A binder for this site on a Fic/DOC family protein has to cover a mostly helical surface of mixed chemistry, where leucines, alanines and a tyrosine lie among amides and charged side chains. It must bury the nonpolar groups without stranding the polar ones, which give up hydrogen bonds to water when they are covered. The binder here is a nanobody, numbered sequentially along its chain, as is the target. All structures and outcomes that follow are model predictions, and none comes from experiment.

Target sequence: PYDLLYWCALHQALFGDIYHWAGELRTIDISKGTTRFCNINRITPEANRLFNQLAQENYLVGLPYDSLIVKLAENYSDLNVIHPFREGNGRAQRLLFEHIIIN

Starting nanobody: QVQLVETGGGLVQAGGSLRLSCVASGGTISGYAMGWFRQAPGKERDFVAGISSDGGRTYYQDSVKGRFTISRDNAKNTVYLQMNSLKPEDTAVYYCKALRISRSRLRVVGQVWGRGTLVTVSS

The two are predicted to dock like this:
Amino acid sequence: PYDLLYWCALHQALFGDIYHWAGELRTIDISKGTTRFCNINRITPEANRLFNQLAQENYLVGLPYDSLIVKLAENYSDLNVIHPFREGNGRAQRLLFEHIIIN
Amino acid sequence: QVQLVETGGGLVQAGGSLRLSCVASGGTISGYAMGWFRQAPGKERDFVAGISSDGGRTYYQDSVKGRFTISRDNAKNTVYLQMNSLKPEDTAVYYCKALRISRSRLRVVGQVWGRGTLVTVSS
Repeated sequence: PYDLLYWCALHQALFGDIYHWAGELRTIDISKGTTRFCNINRITPEANRLFNQLAQENYLVGLPYDSLIVKLAENYSDLNVIHPFREGNGRAQRLLFEHIIIN
Repeated sequence: QVQLVETGGGLVQAGGSLRLSCVASGGTISGYAMGWFRQAPGKERDFVAGISSDGGRTYYQDSVKGRFTISRDNAKNTVYLQMNSLKPEDTAVYYCKALRISRSRLRVVGQVWGRGTLVTVSS
């Protein structure tokens, strides 16, 4: 049951007191060092694709430890490329991933 | 817990408009982030539009931006999706979702789906 609405809600919960735009998708392209993040027009399609892919894998529930580590790293990296917010992506992404793993 | 019922679906010709409503009962939608999702035949459920829990921020799938508008009326406990310039590709079952996260605990305290309403857009 994880999706883009969930991700935005987490960002707002974390940063609502700090940023008046907390929870909003960015409207400009961004990069960090040599990493270029998703074009603003691709945030939603890529998020839909990634969350649907996670759902197909049953949110990684029941995987053997070695397979789990590889899949966690792959999914975390895929989430990071999307980078849907102006700031606070790292904390919001870590919280999202904690929710996925714990549940 | 909140329960959600979608209405307003139906058959419409390409270029037409529909307004979907998502009426909540069993609780208020105040404090909930609200969204619309859709699932076309043989496809997975995709995010379409969302509106923040604090009532002002909206976000849209790129393919519907400029054509669809999400809004909420907390007094009527209702969320709307105004769909204009409809295309056959918009044919799907549309679902409403409500989501509340506790800011103090950073955990989900409510997550609810509606039963869906079918929108068919003919060419």

Each design is made from the running best and compared with it. The first carries Leu99Pro, which, per the model, probably impairs recognition of the target severely. Leu99, in CDR3, rests on the target's Leu5, Tyr6 and Ala9, whereas the proline variant cannot be placed reliably. Proline removes a backbone NH and restricts the chain, so it may distort the loop as well as shorten the side chain.

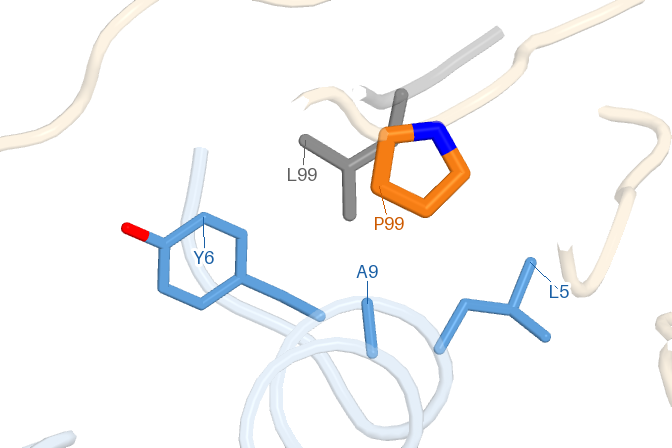
Leu99Pro beside target Leu5, Tyr6 and Ala9, with the old side chain in gray, the new one in orange and the target's residues in blue. Only one of the repeated predictions is pictured each time, with dashes for its possible hydrogen bonds; the text counts only contacts that most of the models share.

The CDR3 pair Ile101Ser and Arg103Ile is predicted to be highly unfavorable for binding. Ile101 covers target Ala9 and Leu10, while Arg103 lies against Ala13, hydrogen-bonds to its backbone and forms a salt bridge with target Asp17. The variant has no dependable binding mode. It gives up both nonpolar bulk and a charge, and the two effects cannot be separated here.

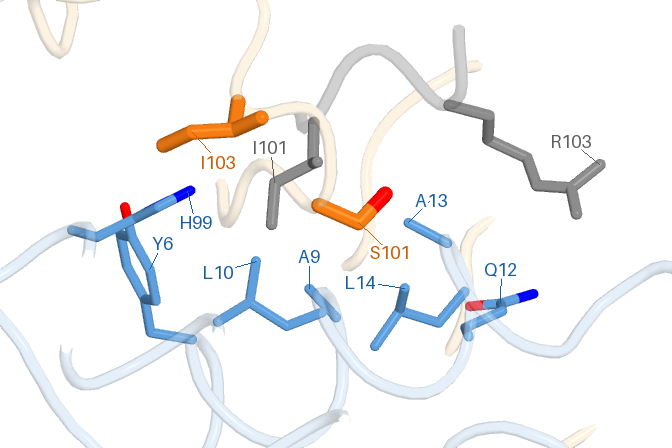
Ile101Ser and Arg103Ile, laid onto the earlier design's pose, near target Ala9, Leu10 and Ala13.

With Asp54Ala and Tyr59Trp in CDR2, the target is expected to be engaged about as well as by the running best. Alanine loses the aspartate's hydrogen bond to target Gln12, while tryptophan keeps the tyrosine's contacts with target Cys8 and Leu25 and also reaches Leu5. Elsewhere, binder Phe47, Arg57 and Gln111 give up contacts, so gains and losses may cancel.

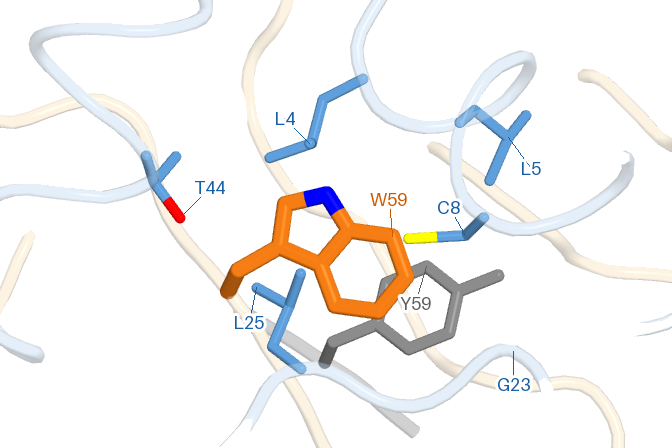
Tyr59Trp among target Leu5, Cys8 and Leu25.

Carrying Arg103Pro alone, the binder is predicted to bind much like the running best. Proline still sits against target Ala13, but the backbone hydrogen bond and the salt bridge to Asp17 are gone. These polar links therefore seem dispensable, which points toward Ile101Ser in the earlier pair, although isoleucine at 103 has not been tried alone.

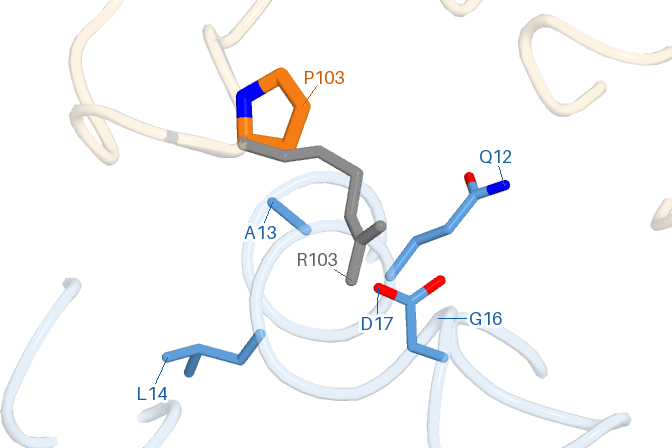
Arg103Pro near target Ala13 and Asp17.

The computed effect of Gly35Met with Ile101Val on affinity is strongly detrimental. Gly35, in CDR1, only grazes target Leu5, and the variant's position on the target becomes uncertain. Methionine may not fit where there was no side chain, and valine may cover target Ala9 and Leu10 less fully than isoleucine.

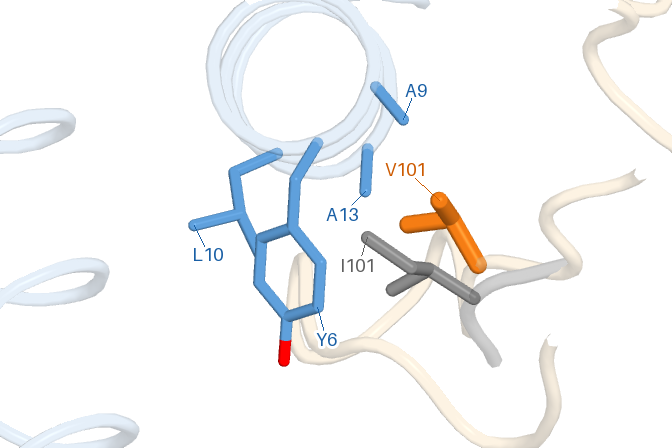
Ile101Val, laid onto the earlier design's pose, with target Tyr6, Ala9, Leu10 and Ala13.

Next to the running best, the Gly50Thr and Tyr59Arg variant is predicted to bind the target worse. Gly50, in CDR2, also just brushes target Leu5, and Tyr59 lies on Cys8 and Leu25. No trustworthy pose emerges after the swaps. Crowding by threonine is one plausible cause, and a charge on a nonpolar patch is another.

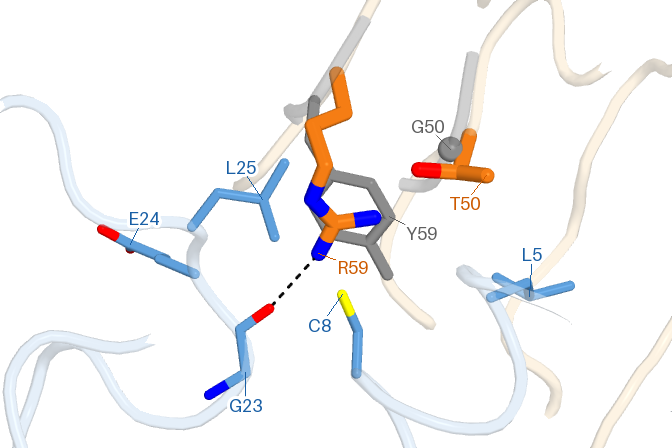
Gly50Thr and Tyr59Arg near target Leu5, Cys8 and Leu25.

According to the model, Val108Ile probably weakens recognition. This CDR3 valine leans on target Tyr6, and with isoleucine the complex is no longer well defined. Since the swap adds only one carbon, space beside the ring may be tight.

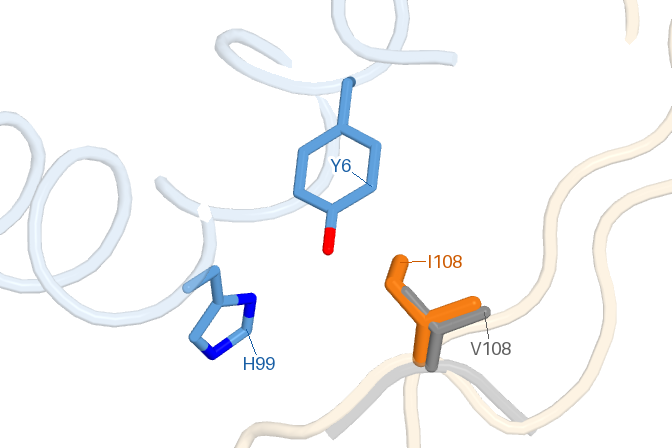
Val108Ile beside target Tyr6 and His99.

Combining Ile101Val with Arg103Ser is computed to be unfavorable for binding. The original residues span target Ala9, Leu10, Ala13 and Asp17, but the variant's contacts cannot be assigned with confidence. Because proline can replace Arg103, trimming Ile101 is the likelier cause, though this design does not isolate it.

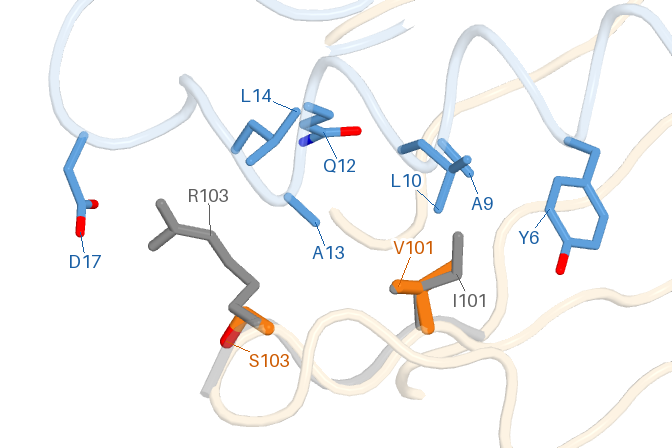
Ile101Val and Arg103Ser along target Ala9, Leu10, Ala13 and Asp17.

With Gly50Phe and Gln111Ser in place, predicted engagement is far worse than for the running best. Gly50 lies at the edge of target Leu5, and Gln111, in CDR3, touches Tyr6. The model finds no convincing arrangement for the variant. As with threonine, a side chain at 50 may obstruct the close approach that glycine allows, although the serine could contribute.

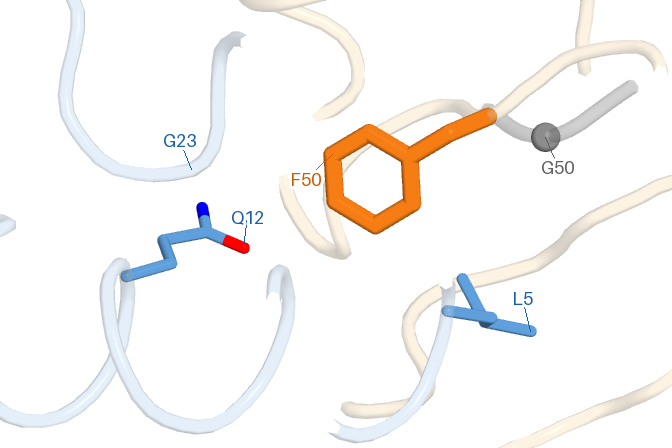
Gly50Phe near target Leu5, Gln12 and Gly23.

A binder carrying Gln111His is expected to bind like the running best. Histidine meets target Pro1 instead of Tyr6, while binder Tyr59 loses touch with target Leu25 and binder Leu99 with Ala9. The glutamine's contact with Tyr6 thus appears to matter little.

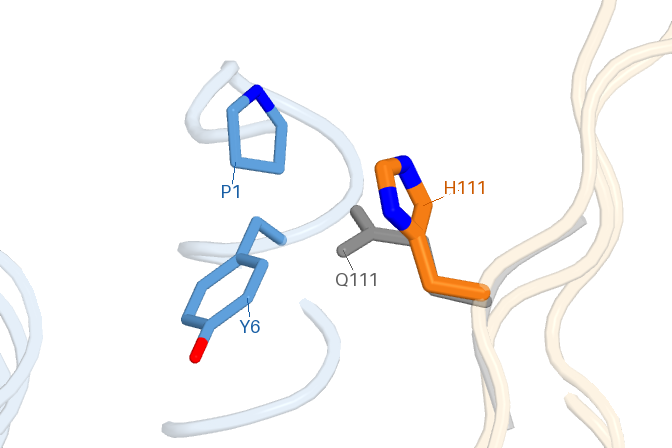
Gln111His with target Pro1 and Tyr6.

No real effect on affinity is expected from Arg57Ile with Leu106Phe. In CDR2, isoleucine stays against target Glu24 but forfeits the arginine's salt bridge to it, along with contacts to Trp21 and the His20 backbone. In CDR3, phenylalanine covers target Ala13, Leu14 and Leu95 as leucine does, and keeps the backbone hydrogen bond to His99. That patch seems able to take a ring, though one swap could be masking the other.

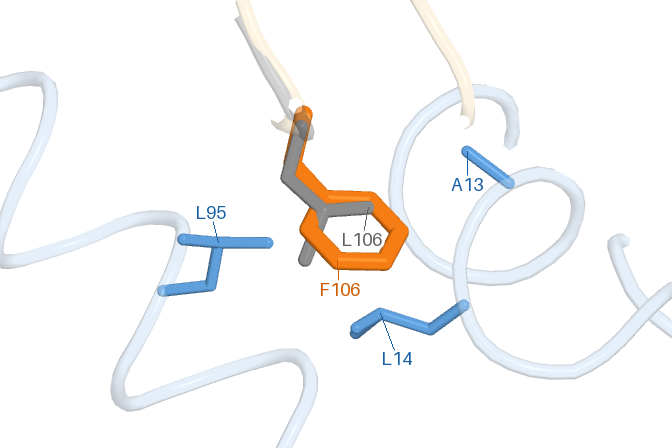
Leu106Phe against target Ala13, Leu14 and Leu95.

Compared with the running best, the Ala33Val and Asp54Ser variant is predicted to bind better, and it takes over that role. Ala33, in CDR1, scarcely reaches target Leu5 and Ala9, whereas valine settles against both, plausibly filling a gap. Serine trades the aspartate's hydrogen bond to target Gln12 for one to Glu24, a carboxylate that aspartate would tend to repel. The binder's Gly31 backbone now bonds to Gln12, while its framework Glu44 releases target Asn52 and Gln56. Either swap, or both, may account for the gain.

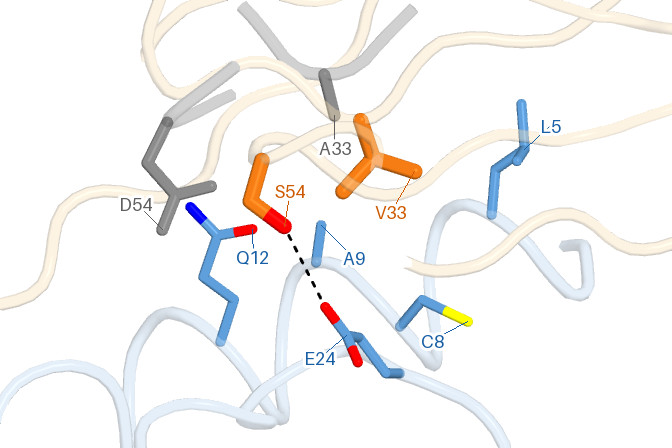
Ala33Val and Asp54Ser with target Leu5, Ala9, Gln12 and Glu24.

In the model, Arg57Lys probably impairs recognition. Arginine now lies along target Glu24 and Thr27, while lysine forms a salt bridge with Glu24 and a hydrogen bond to the His20 backbone. However, the newly gained contacts of binder Gly31, Phe47 and Ser52 disappear. Given the earlier tolerance of isoleucine, a shift in how the binder sits is a likelier explanation than a strict need for arginine.

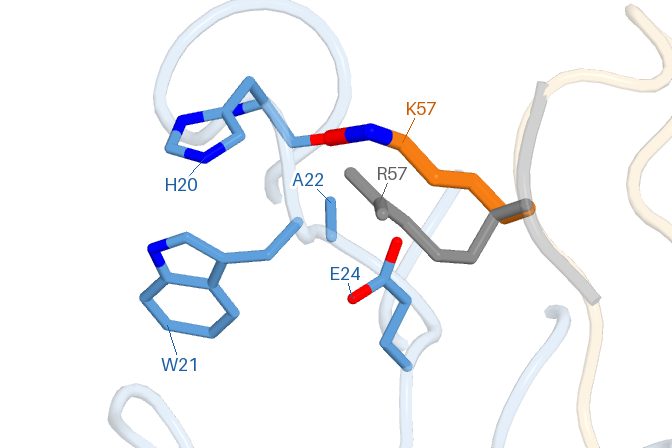
Arg57Lys near target His20 and Glu24, with the old binder laid onto the new pose.

Gly31Ala in CDR1 together with Ser53Asn in CDR2 has an unfavorable predicted effect on binding. Asparagine preserves the serine's hydrogen bond to target Gln12, but alanine loses the one made by the glycine backbone. Binder Ser52 and Ser54 also part from target Glu24. Glycine may allow a backbone shape that alanine resists, or the longer asparagine may displace its loop.

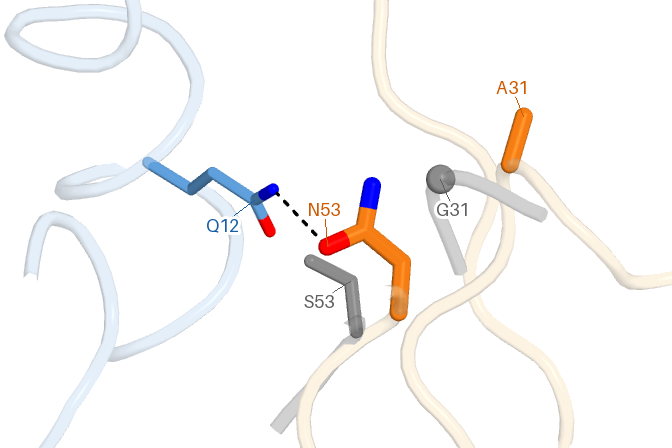
Gly31Ala and Ser53Asn around target Gln12.

With Leu106Ile in place, the target is predicted to be held less well than by the running best. Both isomers touch target Ala13, Leu14 and Leu95 and make the backbone hydrogen bond to His99, so the contacts do not explain the loss. Branching next to the backbone, which leucine and phenylalanine both lack, may suit this position poorly.

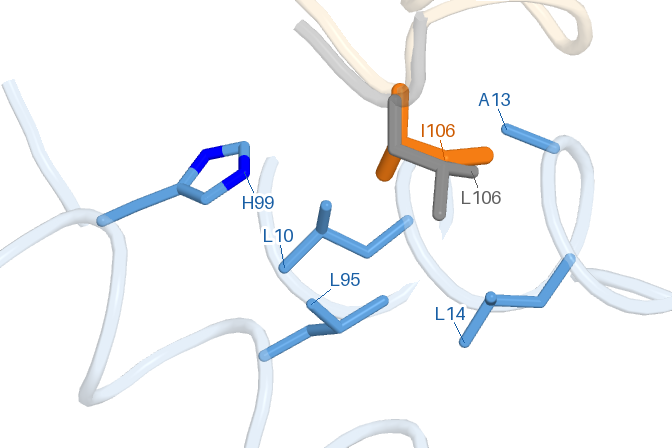
Leu106Ile with target Ala13, Leu14, Leu95 and His99.

Carrying Gly35Val and Lys97Asp, the binder is computed to bind far worse than the running best. Lys97, in CDR3, pairs with target Asp3 and lies against Leu5, which Gly35 skims. The variant cannot be positioned with any certainty. Aspartate would set like charges face to face, and valine, like methionine before it, may overfill position 35.

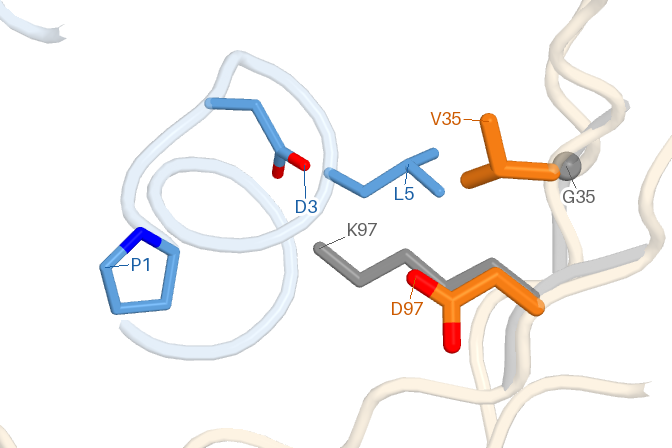
Gly35Val and Lys97Asp, laid onto the earlier design's pose, near target Pro1, Asp3 and Leu5.

The expected effect of Leu99Lys on affinity is severely detrimental. Leucine in the running best covers target Tyr6 and Ala9, and with lysine no stable placement is found. Burying a charged amine against this nonpolar stretch would probably be costly.

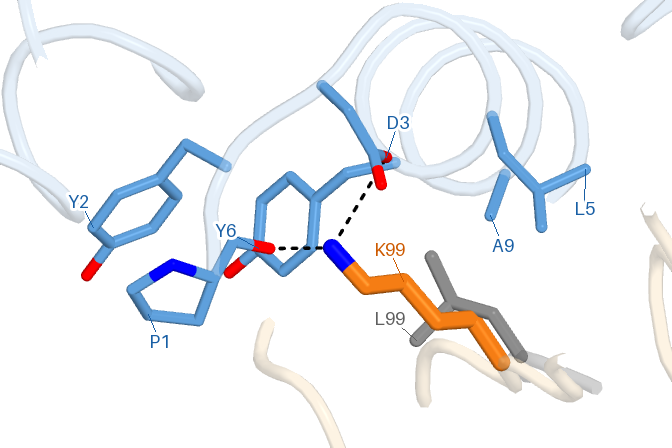
Leu99Lys near target Leu5, Tyr6 and Ala9.

Set beside the running best, the Tyr59Phe and Arg100Leu variant binds better in the prediction, and both swaps are carried forward. Phenylalanine retains the tyrosine's contacts with target Leu4, Leu5, Cys8 and Leu25, perhaps benefiting from having no hydroxyl to bury. In CDR3, Arg100 has no lasting contact, and leucine only brushes target Gln12. Binder Arg57 also gains a hydrogen bond to the target's Leu25 backbone. Neither swap can be credited alone.

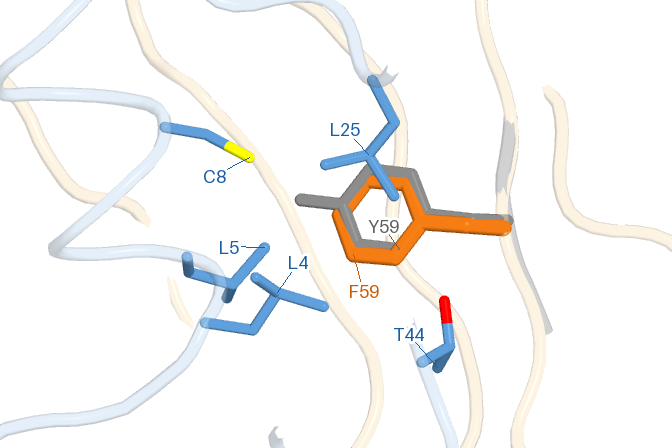
Tyr59Phe among target Leu4, Leu5, Cys8 and Leu25.

Per the model, Leu99Val probably enhances recognition, and this design becomes the running best. Valine touches target Tyr6 and Ala9 just as leucine does, while binder Phe37 regains target Asp3 and binder Gln111 regains Tyr6. A smaller nonpolar side chain may let the surfaces sit closer, without proline's backbone constraint or lysine's charge.

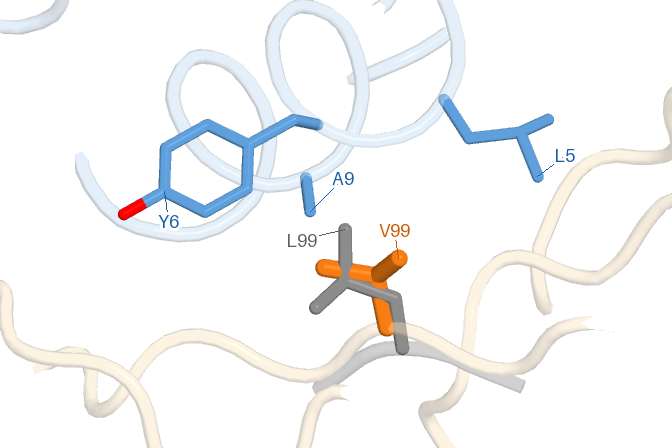
Leu99Val beside target Leu5, Tyr6 and Ala9.

The best design overall combines Ala33Val, Asp54Ser, Tyr59Phe, Leu99Val and Arg100Leu. It is predicted to bind far better than the starting nanobody, and its interface is modelled with confidence.

Final sequence: QVQLVETGGGLVQAGGSLRLSCVASGGTISGYVMGWFRQAPGKERDFVAGISSSGGRTFYQDSVKGRFTISRDNAKNTVYLQMNSLKPEDTAVYYCKAVLISRSRLRVVGQVWGRGTLVTVSS

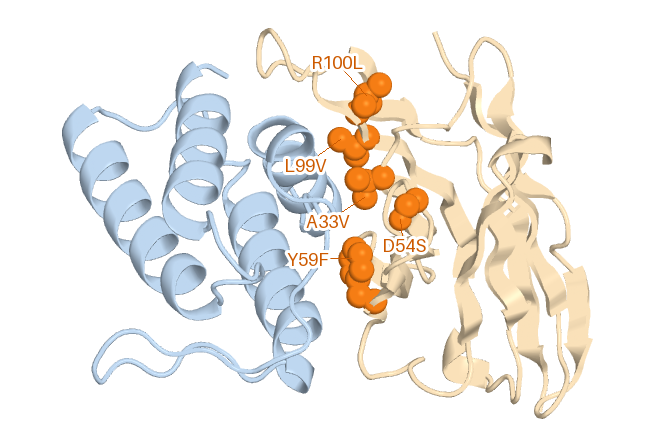
The whole final complex, with the target in pale blue, the binder in pale orange and the side chains that differ from the start as orange spheres.

Against this target, the predictions favor closely fitted nonpolar side chains along the helical face from Leu4 to Leu14. On the binder, that means valines at 33, 99 and 108, isoleucine at 101, an uncharged aromatic ring at 59, and leucine or possibly phenylalanine at 106. Framework Phe37 and Phe47 add cover over target Leu5. Around this core, the favored design has Lys97 opposite target Asp3, Ser53 and the Gly31 backbone bonded to target Gln12, and Arg57 beside target Glu24. Positions 103 and 111 appear more forgiving.

The predictions argue against proline or lysine at 99, isoleucine at 106 or 108, and lysine at 57, each on the evidence of a single swap. More tentatively, because these changes come only in pairs, they argue against filling in the glycines at 31, 35 and 50, shrinking Ile101, placing a charge at 59 or reversing the charge at 97.